Student: The target is the nucleotide exchange factor GrpE: MSGGTEPPGAASEPDVQAELLEQALSERKALINLCLYAMDRARSSGVVERLEAGLAELGVSAVRPDGERFDPAHHEAGGTQPTEDPALDGLVAETELAGFTDRGLPLRPPIVIVYAS

The starting antibody Fv, numbered sequentially along each chain, is: VH: QITLKESGPTLVKPTQTLTLTCTFSGFSLSRGASGDSWIRQPPGKALEWLASIFVYGDTVNNPSLKSRLTVTKDTSKNQVVLTMTNMDPVDTATYYCARMYLSKDDPDYLDVWGQGTLVTVSS VL: DIQMTQSPSSLSTSVGDRVTITCRASQGISDDLAWYQQKPGKAPKLLIYAASKLASGVASRFSGSGSGTDFTFTISSLQPEDVATYFCQQAYSDLYTFGQGTKLEIK

A model of the two together, with the target as the first chain:
């Protein structure tokens, strides 16, 4: 049986450091999500490029699978574009909204338009 | 072929919470990308935007009502849900849900609307 | 808060006439403006987006123009089925606002 009960409201120094780190990581993720929202809504390519470059320096990388085969495990379809070329069928025609990874971990999938014959 | 339909109570008492559901047909929220907005129209009056939920789940509420409004998305049921607290007779209106058309080059316009549901707030 | 003011509030005219409705924003909104048609007892229908682009399936007699603060919606030749209330809406801000509407009737 445990006899080492601490008083209510007391925290050790390692517990405080862990709590501060968890809060910082949560706030970092919230700030990343705000940047992604702003990029999705921005109409200036210069603003988008600057935000994307800054995020990339922090390990947050854009995913635009244009020309790749549509992969429903990693891509979200936003629509289709007709094609008469059978070689294009099932390929990503265009990325509507970029996907993102954070140091290799998925944050969100890209939303893409897929060629369909 | 894409349709939206509002469902929920048509009569609500003052102070009660209103919950309305928008159901998408001909379009899958889990496999397609779409935002949704809620708009109301008091009888004989102008349209008033209430709230939006964007494709990745971010929400924006009308600042004049924002503490009263919650919008959530349930992709498994192909639904968007509006909750509005502390209803008052002035909130009597037809409530619409509308799809925010995803566009790379333009703002998200409201391209498909539900038929609307009249909600009356009365004792 | 971006206020949208429509003019006129109502309009009565004849089949075949050219109809013009204006919308003014309280601040510049680029071309981020939509026009909707609402027939009695029905939901609004998107006609024009981005100030001048015709929505899919909308008749070519409908058009829009303008940018900044002043916008115009035109029906080149009024048809009986065009009896409705018309609304402008700014989409410059995620906080959408609508004009008060213009009721269009046929003499």
């Amino acid at each position: 049986m445990s006899g080492g009960t601490e008083p209510p409201g007391a925290a050790s120094e390692p517990d405080v450091q862990a709590e501060l780190l968890e809060q910082a990581l949560s706030e970092r993720k919230a700030l990343i999500n705000l940047c992604l929202y702003a990029m999705d809504r921005a109409r200036s390519s210069g603003v988008v490029e600057r935000l994307e470059a800054g995020l990339a320096e922090l390990g947050v990388s854009a995913v635009r699978p244009d020309g790749e085969r549509f992969d429903p495990a990693h891509h979200e379809a936003g629509g289709t574009q007709p094609t008469e070329d059978p070689a294009l069928d099932g390929l990503v025609a265009e990325t509507e909204l970029a996907g993102f990874t954070d140091r290799g971990l998925p944050l969100r999938p890209p939303i893409v338009i897929v060629y369909a014959s | 072929q894409i349709t939206l339909k509002e469902s929920g109570p048509t009569l609500v008492k003052p102070t009660q919470t209103l919950t309305l559901t928008c159901t998408f047909s001909g379009f899958s929220l889990s496999r397609g990308a779409s935002g949704d907005s809620w708009i109301r129209q008091p009888p004989g009056k102008a349209l008033e935007w209430l709230a939006s939920i964007f494709v990745y789940g971010d929400t924006v509420n009308n600042p004049s009502l924002k503490s009263r409004l919650t919008v959530t998305k349930d992709t498994s049921k192909n639904q968007v849900v509006l909750t509005m607290t502390n209803m008052d007779p002035v909130d009597t209106a037809t409530y619409y849900c509308a799809r925010m058309y995803l566009s790379k080059d333009d703002p998200d316009y409201l391209d498909v609307w539900g038929q609307g549901t009249l909600v009356t707030v009365s004792s | 808060d971006i206020q949208m003011t429509q003019s006129p509030s109502s309009l009565s005219t004849s089949v075949g006439d050219r109809v013009t409705i204006t919308c003014r924003a309280s601040q510049g909104i680029s071309d981020d403006l939509a026009w909707y048609q609402q027939k009695p007892g029905k939901a609004p229908k998107l006609l024009i987006y981005a100030a001048s682009k015709l929505a899919s399936g909308v008749a070519s007699r409908f058009s829009g123009s303008g940018s900044g603060t002043d916008f115009t919606f035109t029906i080149s030749s009024l048809q009986p089925e065009d009896v409705a209330t018309y609304f402008c809406q700014q989409a410059y801000s995620d906080l959408y606002t609508f004009g008060q509407g213009t009721k269009l009737e046929i003499k």

All structures and effects of sequence changes here are computed predictions, not measurements.

Tell me plainly whether changing VH Tyr56 to Phe and VL Leu95 to Glu helps or harms binding.

Tutor: It harms predicted binding severely. VH Tyr56 rests against target Leu97, Arg108 and Ile111 and hydrogen-bonds to the Pro109 backbone, while VL Leu95 has no consistent contact. Phe lacks the hydroxyl, but the variant cannot be placed reliably, and this round cannot separate the two changes.

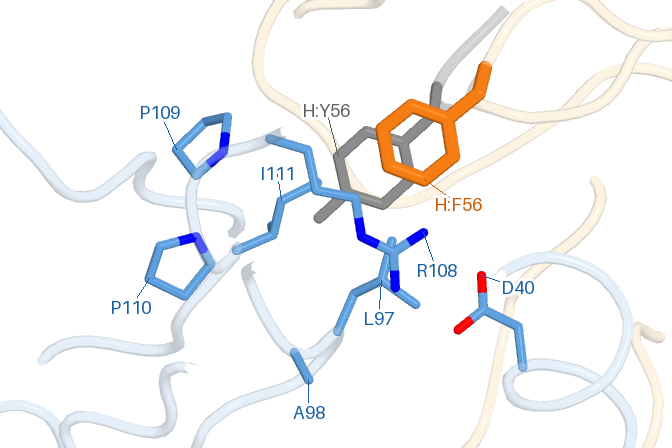
VH Tyr56 to Phe, old side chain gray and new orange, with target residues including Leu97, Arg108, Pro109 and Ile111 in blue. Throughout, dashed lines are the polar contacts of just the one model drawn; the description keeps to bonds found in a majority of the models.

Student: Do VH Asp108 to Glu and VL Asp32 to Gly make the association less stable?

Tutor: No, the modelled association becomes more stable, and both enter the parent sequence. The longer VH Glu108 keeps the salt bridge to target Arg41. VL Gly32 gives up a bridge to target Arg43, and VH Ala33 leaves target Ile111, so the contacts do not explain the gain.

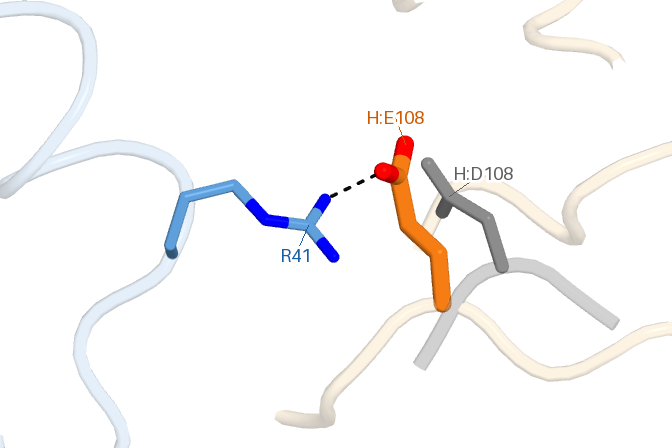
VH Asp108 to Glu beside target Arg41.

Student: Does VH Lys104 to His with VL Asp94 to Tyr enhance binding?

Tutor: No, it sharply reduces predicted binding, leaving no trustworthy arrangement. In the parent sequence, VH Lys104 lies against target Glu96, while VL Asp94 hydrogen-bonds to target Tyr37 and pairs with Arg41. Losing that acid is a plausible cause, though the histidine may contribute.

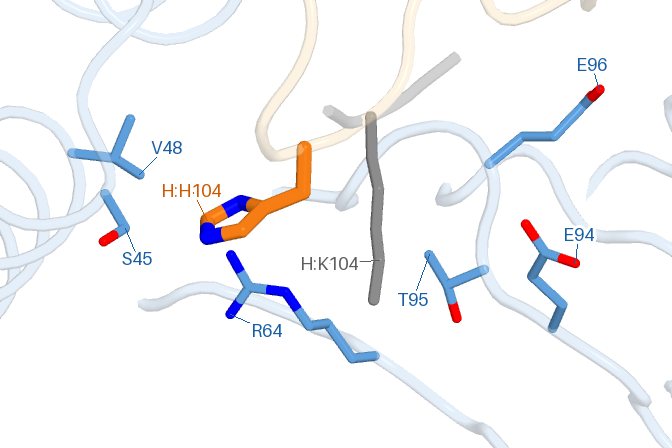
VH Lys104 to His near target Glu94, Thr95 and Glu96.

Student: Does VH Tyr56 to Phe alone weaken or strengthen the association?

Tutor: It weakens the predicted association greatly, and no convincing complex forms. Only the hydroxyl is removed, which suggests that its hydrogen bond to the target Pro109 backbone helps anchor the binder.

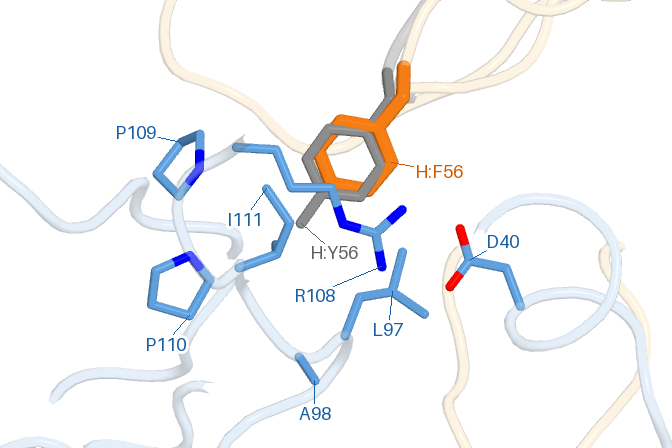
VH Tyr56 to Phe among target Leu97, Arg108, Pro109 and Ile111.

Student: Is the variant with VH Tyr109 to Glu and VL Asp94 to Pro a weaker or stronger partner?

Tutor: Much weaker, it appears from the prediction, with no dependable placement. VH Tyr109 only grazes target Arg43. Proline removes the VL acid that holds target Tyr37 and Arg41 and may also distort the loop, making it the likelier culprit, though it is not isolated.

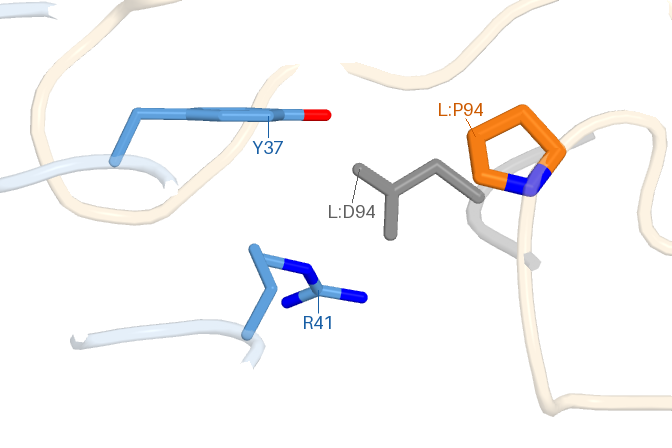
VL Asp94 to Pro, laid onto the parent pose, near target Tyr37 and Arg41.

Student: Do VH Gly32 to Ser and VH Tyr109 to Asp represent an improvement?

Tutor: No, a large predicted regression, again without a reliable complex. The original residues merely brush target Ala77 and Arg43, respectively, so contacts explain little. The loops may need glycine's flexibility or tyrosine's bulk to take their shape.

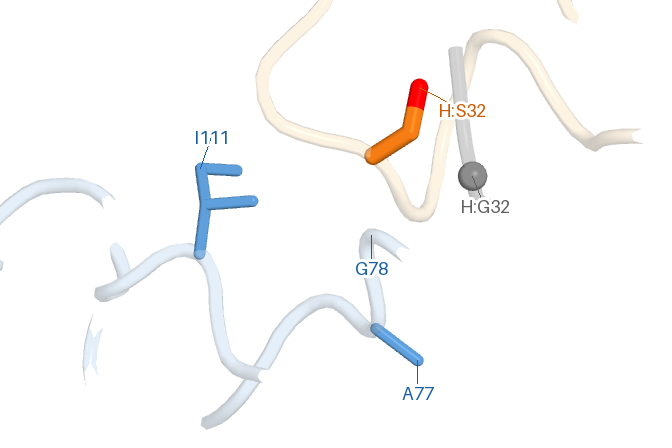
VH Gly32 to Ser, laid onto the parent pose, near target Ala77, Gly78 and Ile111.

Student: Does VH Ser34 to Arg help or harm binding?

Tutor: It helps predicted binding and joins the parent sequence. Serine has no lasting contact, whereas arginine reaches target Glu96 for a salt bridge and hydrogen-bonds to the Gly78 backbone. Its length and positive charge seem well suited to this acidic spot.

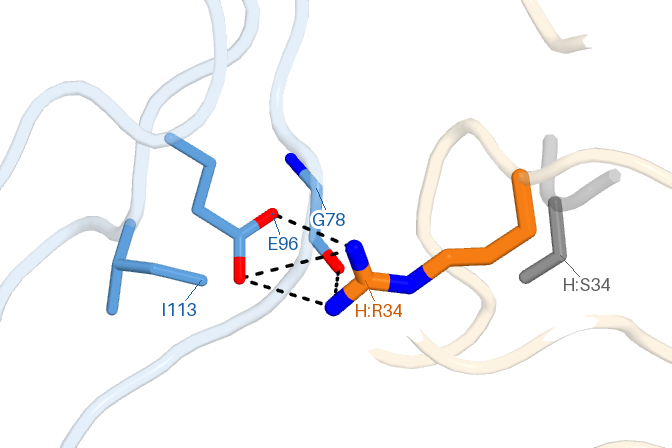
VH Ser34 to Arg with target Gly78, Glu96 and Ile113.

Student: Do VH Leu29 to Pro and VH Leu102 to Arg make the association less stable?

Tutor: No, it is predicted to become more stable, and both are carried forward. VH Leu102 rests on target Leu97; the arginine instead hydrogen-bonds to the backbones of target Asp40, Arg41 and Ala42 and lies against Arg43. A helix ends there, and its exposed carbonyls should welcome a positive donor. VH Pro29 trades packing against target Ala77 for light contact with Gly78 through Thr80.

The binder also shifts, bringing VH Arg31 to target Gln81, Glu94 and Ile113, while VH Arg34 loses its bond to target Gly78. Neither change can take sole credit.

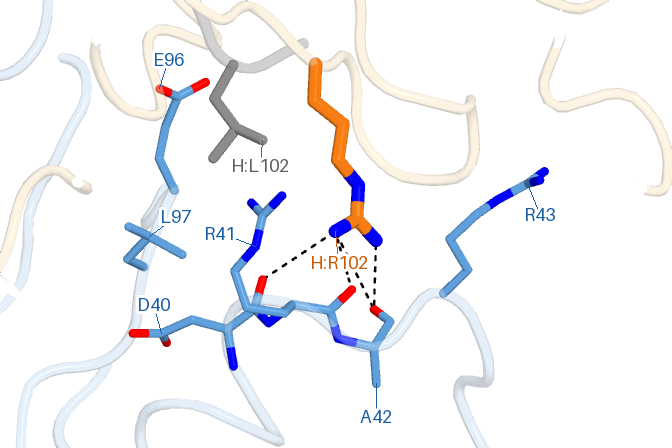
VH Leu102 to Arg with target Asp40, Arg41, Ala42, Arg43 and Leu97.

Student: Does VH Asp58 to Ile enhance binding?

Tutor: No, it reduces predicted binding. Both residues sit against target Tyr37, so the contacts offer no clear reason. A small acid may simply suit this arginine-rich neighbourhood better than a branched hydrocarbon.

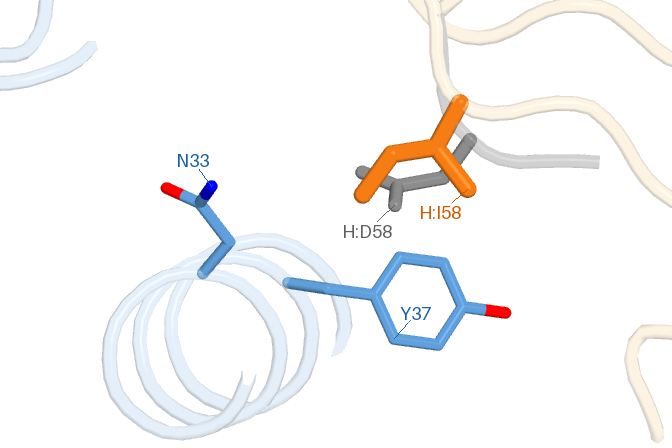
VH Asp58 to Ile beside target Asn33 and Tyr37.

Student: Does VH Tyr56 to Phe with VL Asp31 to Asn weaken or strengthen the association?

Tutor: It weakens the modelled association. The ring still meets target Leu97, Arg108 and Ile111, and adds Asp40, but the Pro109 hydrogen bond disappears. VL Asn31 loses the salt bridge to target Arg43, and VH Arg102, Asp105 and Pro107 also let go of that residue. Either change could contribute.

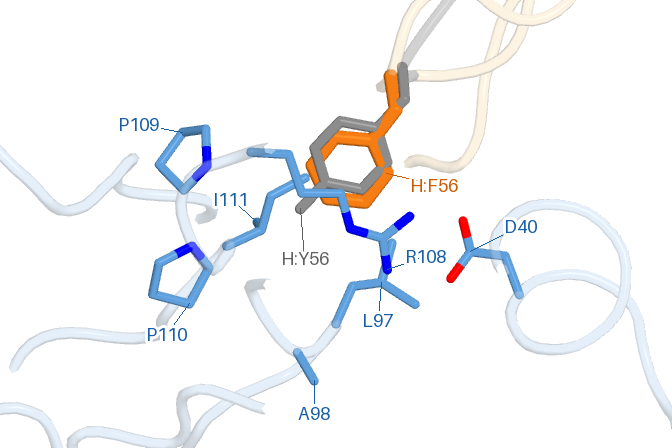
VH Tyr56 to Phe with target Asp40, Leu97, Arg108, Pro109 and Ile111.

Student: Does VH Asp106 to Glu make a weaker or stronger partner?

Tutor: Apparently neither, by prediction, so the parent sequence stays. Both acids only skim target Arg43, and VH Arg102 loses its packing there at no evident cost.

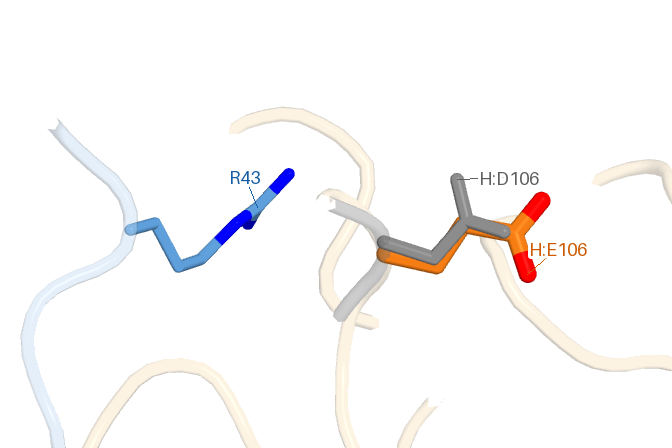
VH Asp106 to Glu near target Arg43.

Student: Is VH Arg31 to Ile with VH Asp105 to Phe an improvement?

Tutor: No; predicted binding is neither better nor worse, and neither is kept. VH Ile31 abandons target Gln81, Glu94 and Ile113 and just grazes Gly78. VH Phe105 exchanges a backbone hydrogen bond to target Arg43 for packing against Arg43, Ser44, Ser45 and Val48. A gain may offset a loss, or both positions may be tolerant.

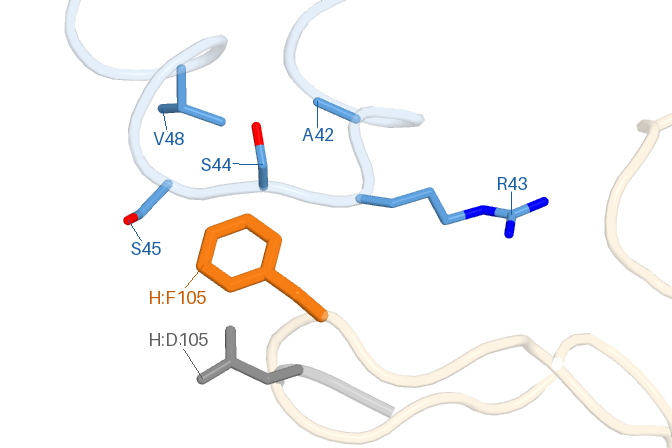
VH Asp105 to Phe with target Arg43, Ser44, Ser45 and Val48.

Student: Tell me whether VH Asp105 to Glu with VH Pro107 to Ile helps or harms.

Tutor: Neither, really, in the prediction, and the parent sequence stands. VH Glu105 loses the backbone hydrogen bond to target Arg43, and VH Ile107 only brushes that residue where proline packed against it. These contacts look dispensable.

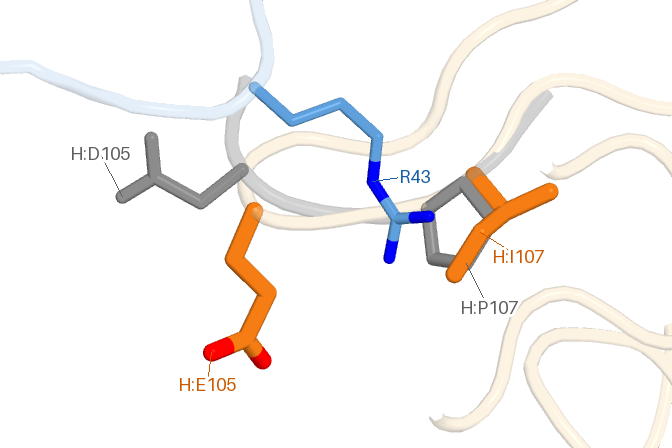
VH Pro107 to Ile and VH Asp105 to Glu near target Arg43.

Student: Does VL Gly32 to Asp make the association less stable?

Tutor: No, computed stability is about the same, so glycine stays. Where glycine has no stable contact, the restored aspartate bridges to target Arg43, but VL Asp31 loses its own bridge. One acid seems to replace the other.

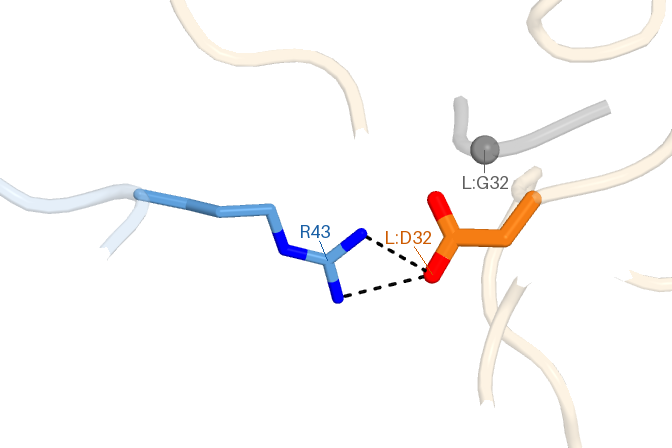
VL Gly32 to Asp beside target Arg43.

Student: Do VH Tyr56 to Glu and VL Gly32 to Tyr enhance binding?

Tutor: No, they greatly reduce expected binding. VH Glu56 forfeits the tyrosine's contacts and, although it pairs with target Arg41, sits close to the like-charged Asp40. VL Tyr32 gains packing against target Arg43. The binder shifts, with VH Phe27 and Ser30 making contacts as VH Arg31 and Gly32 lose some. The new interactions probably cannot replace the aromatic anchor.

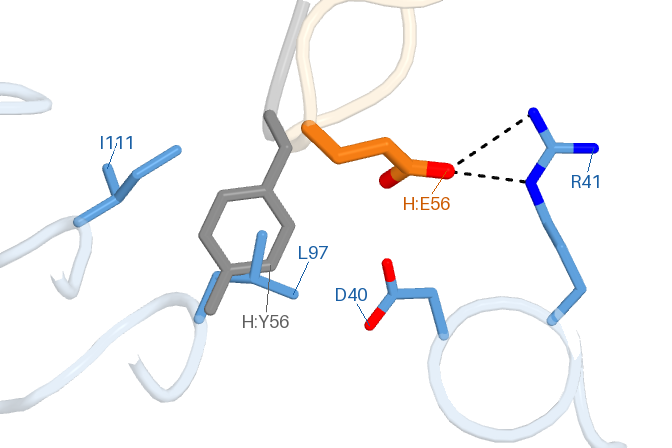
VH Tyr56 to Glu, the old binder laid onto the new pose, with target Asp40, Arg41, Leu97 and Ile111.

Student: Do VH Pro29 to Glu and VL Asp94 to Arg weaken or strengthen the association?

Tutor: They weaken it drastically in the prediction. VH Glu29 loses proline's faint contacts. VL Arg94 reaches the target Arg41 backbone but gives up the salt bridge and the Tyr37 hydrogen bond, and brings positive charge near Arg43. The binder moves, and VH Phe54 leaves target Tyr37. Charge reversal is a likely cause, though every round altering VL Asp94 includes a second change.

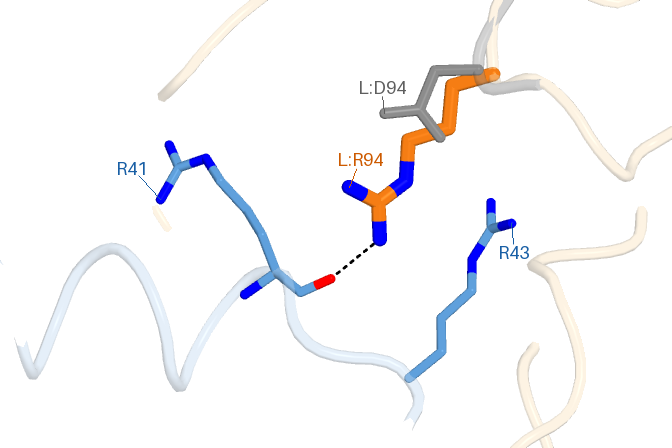
VL Asp94 to Arg, the old binder laid onto the new pose, with target Arg41 and Arg43.

Student: Does VH Arg34 to Leu with VH Asp58 to Trp represent an improvement?

Tutor: No, a predicted regression. VH Leu34 loses the salt bridge to target Glu96 and the packing against Leu97. VH Trp58 keeps target Tyr37 and adds target Leu34, but VL Asp94 loses its bridge to target Arg41. Extra hydrophobic contact apparently fails to repay the lost charge pairs.

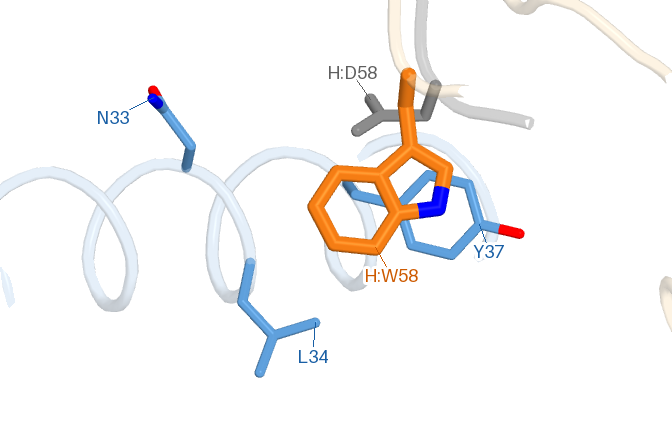
VH Asp58 to Trp with target Asn33, Leu34 and Tyr37.

Student: Which design comes out best overall?

Tutor: The one carrying VH Leu29 to Pro, Ser34 to Arg, Leu102 to Arg and Asp108 to Glu, plus VL Asp32 to Gly. Its predicted binding is far better than the starting design's, with moderate confidence in the interface: VH: QITLKESGPTLVKPTQTLTLTCTFSGFSPSRGARGDSWIRQPPGKALEWLASIFVYGDTVNNPSLKSRLTVTKDTSKNQVVLTMTNMDPVDTATYYCARMYRSKDDPEYLDVWGQGTLVTVSS VL: DIQMTQSPSSLSTSVGDRVTITCRASQGISDGLAWYQQKPGKAPKLLIYAASKLASGVASRFSGSGSGTDFTFTISSLQPEDVATYFCQQAYSDLYTFGQGTKLEIK

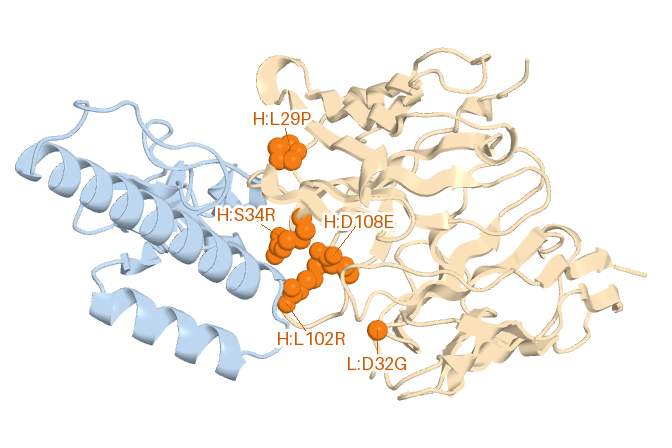
The final complex, target pale blue and binder pale orange, with side chains that differ from the start as orange spheres.

Student: What does this target want from a binder?

Tutor: The predictions most clearly favor VH Tyr56, with its ring against target Leu97, Arg108 and Ile111 and its hydroxyl at the Pro109 backbone. They also favor matched charges: VH Arg34 facing target Glu96, and VL Asp94 and VH Glu108 facing target Arg41. VH Arg102, favored together with VH Pro29, supplies a long donor at the target helix end, while VH Phe54 and Asp58 cover target Tyr37.

Contacts from VH positions 105 to 107 to target Arg43 appear more forgiving. The predictions argue against removing the VH Tyr56 hydroxyl or making VH Asp58 hydrophobic. On the evidence of paired changes, they also discourage replacing VL Asp94 or putting an acid in place of VH Tyr109.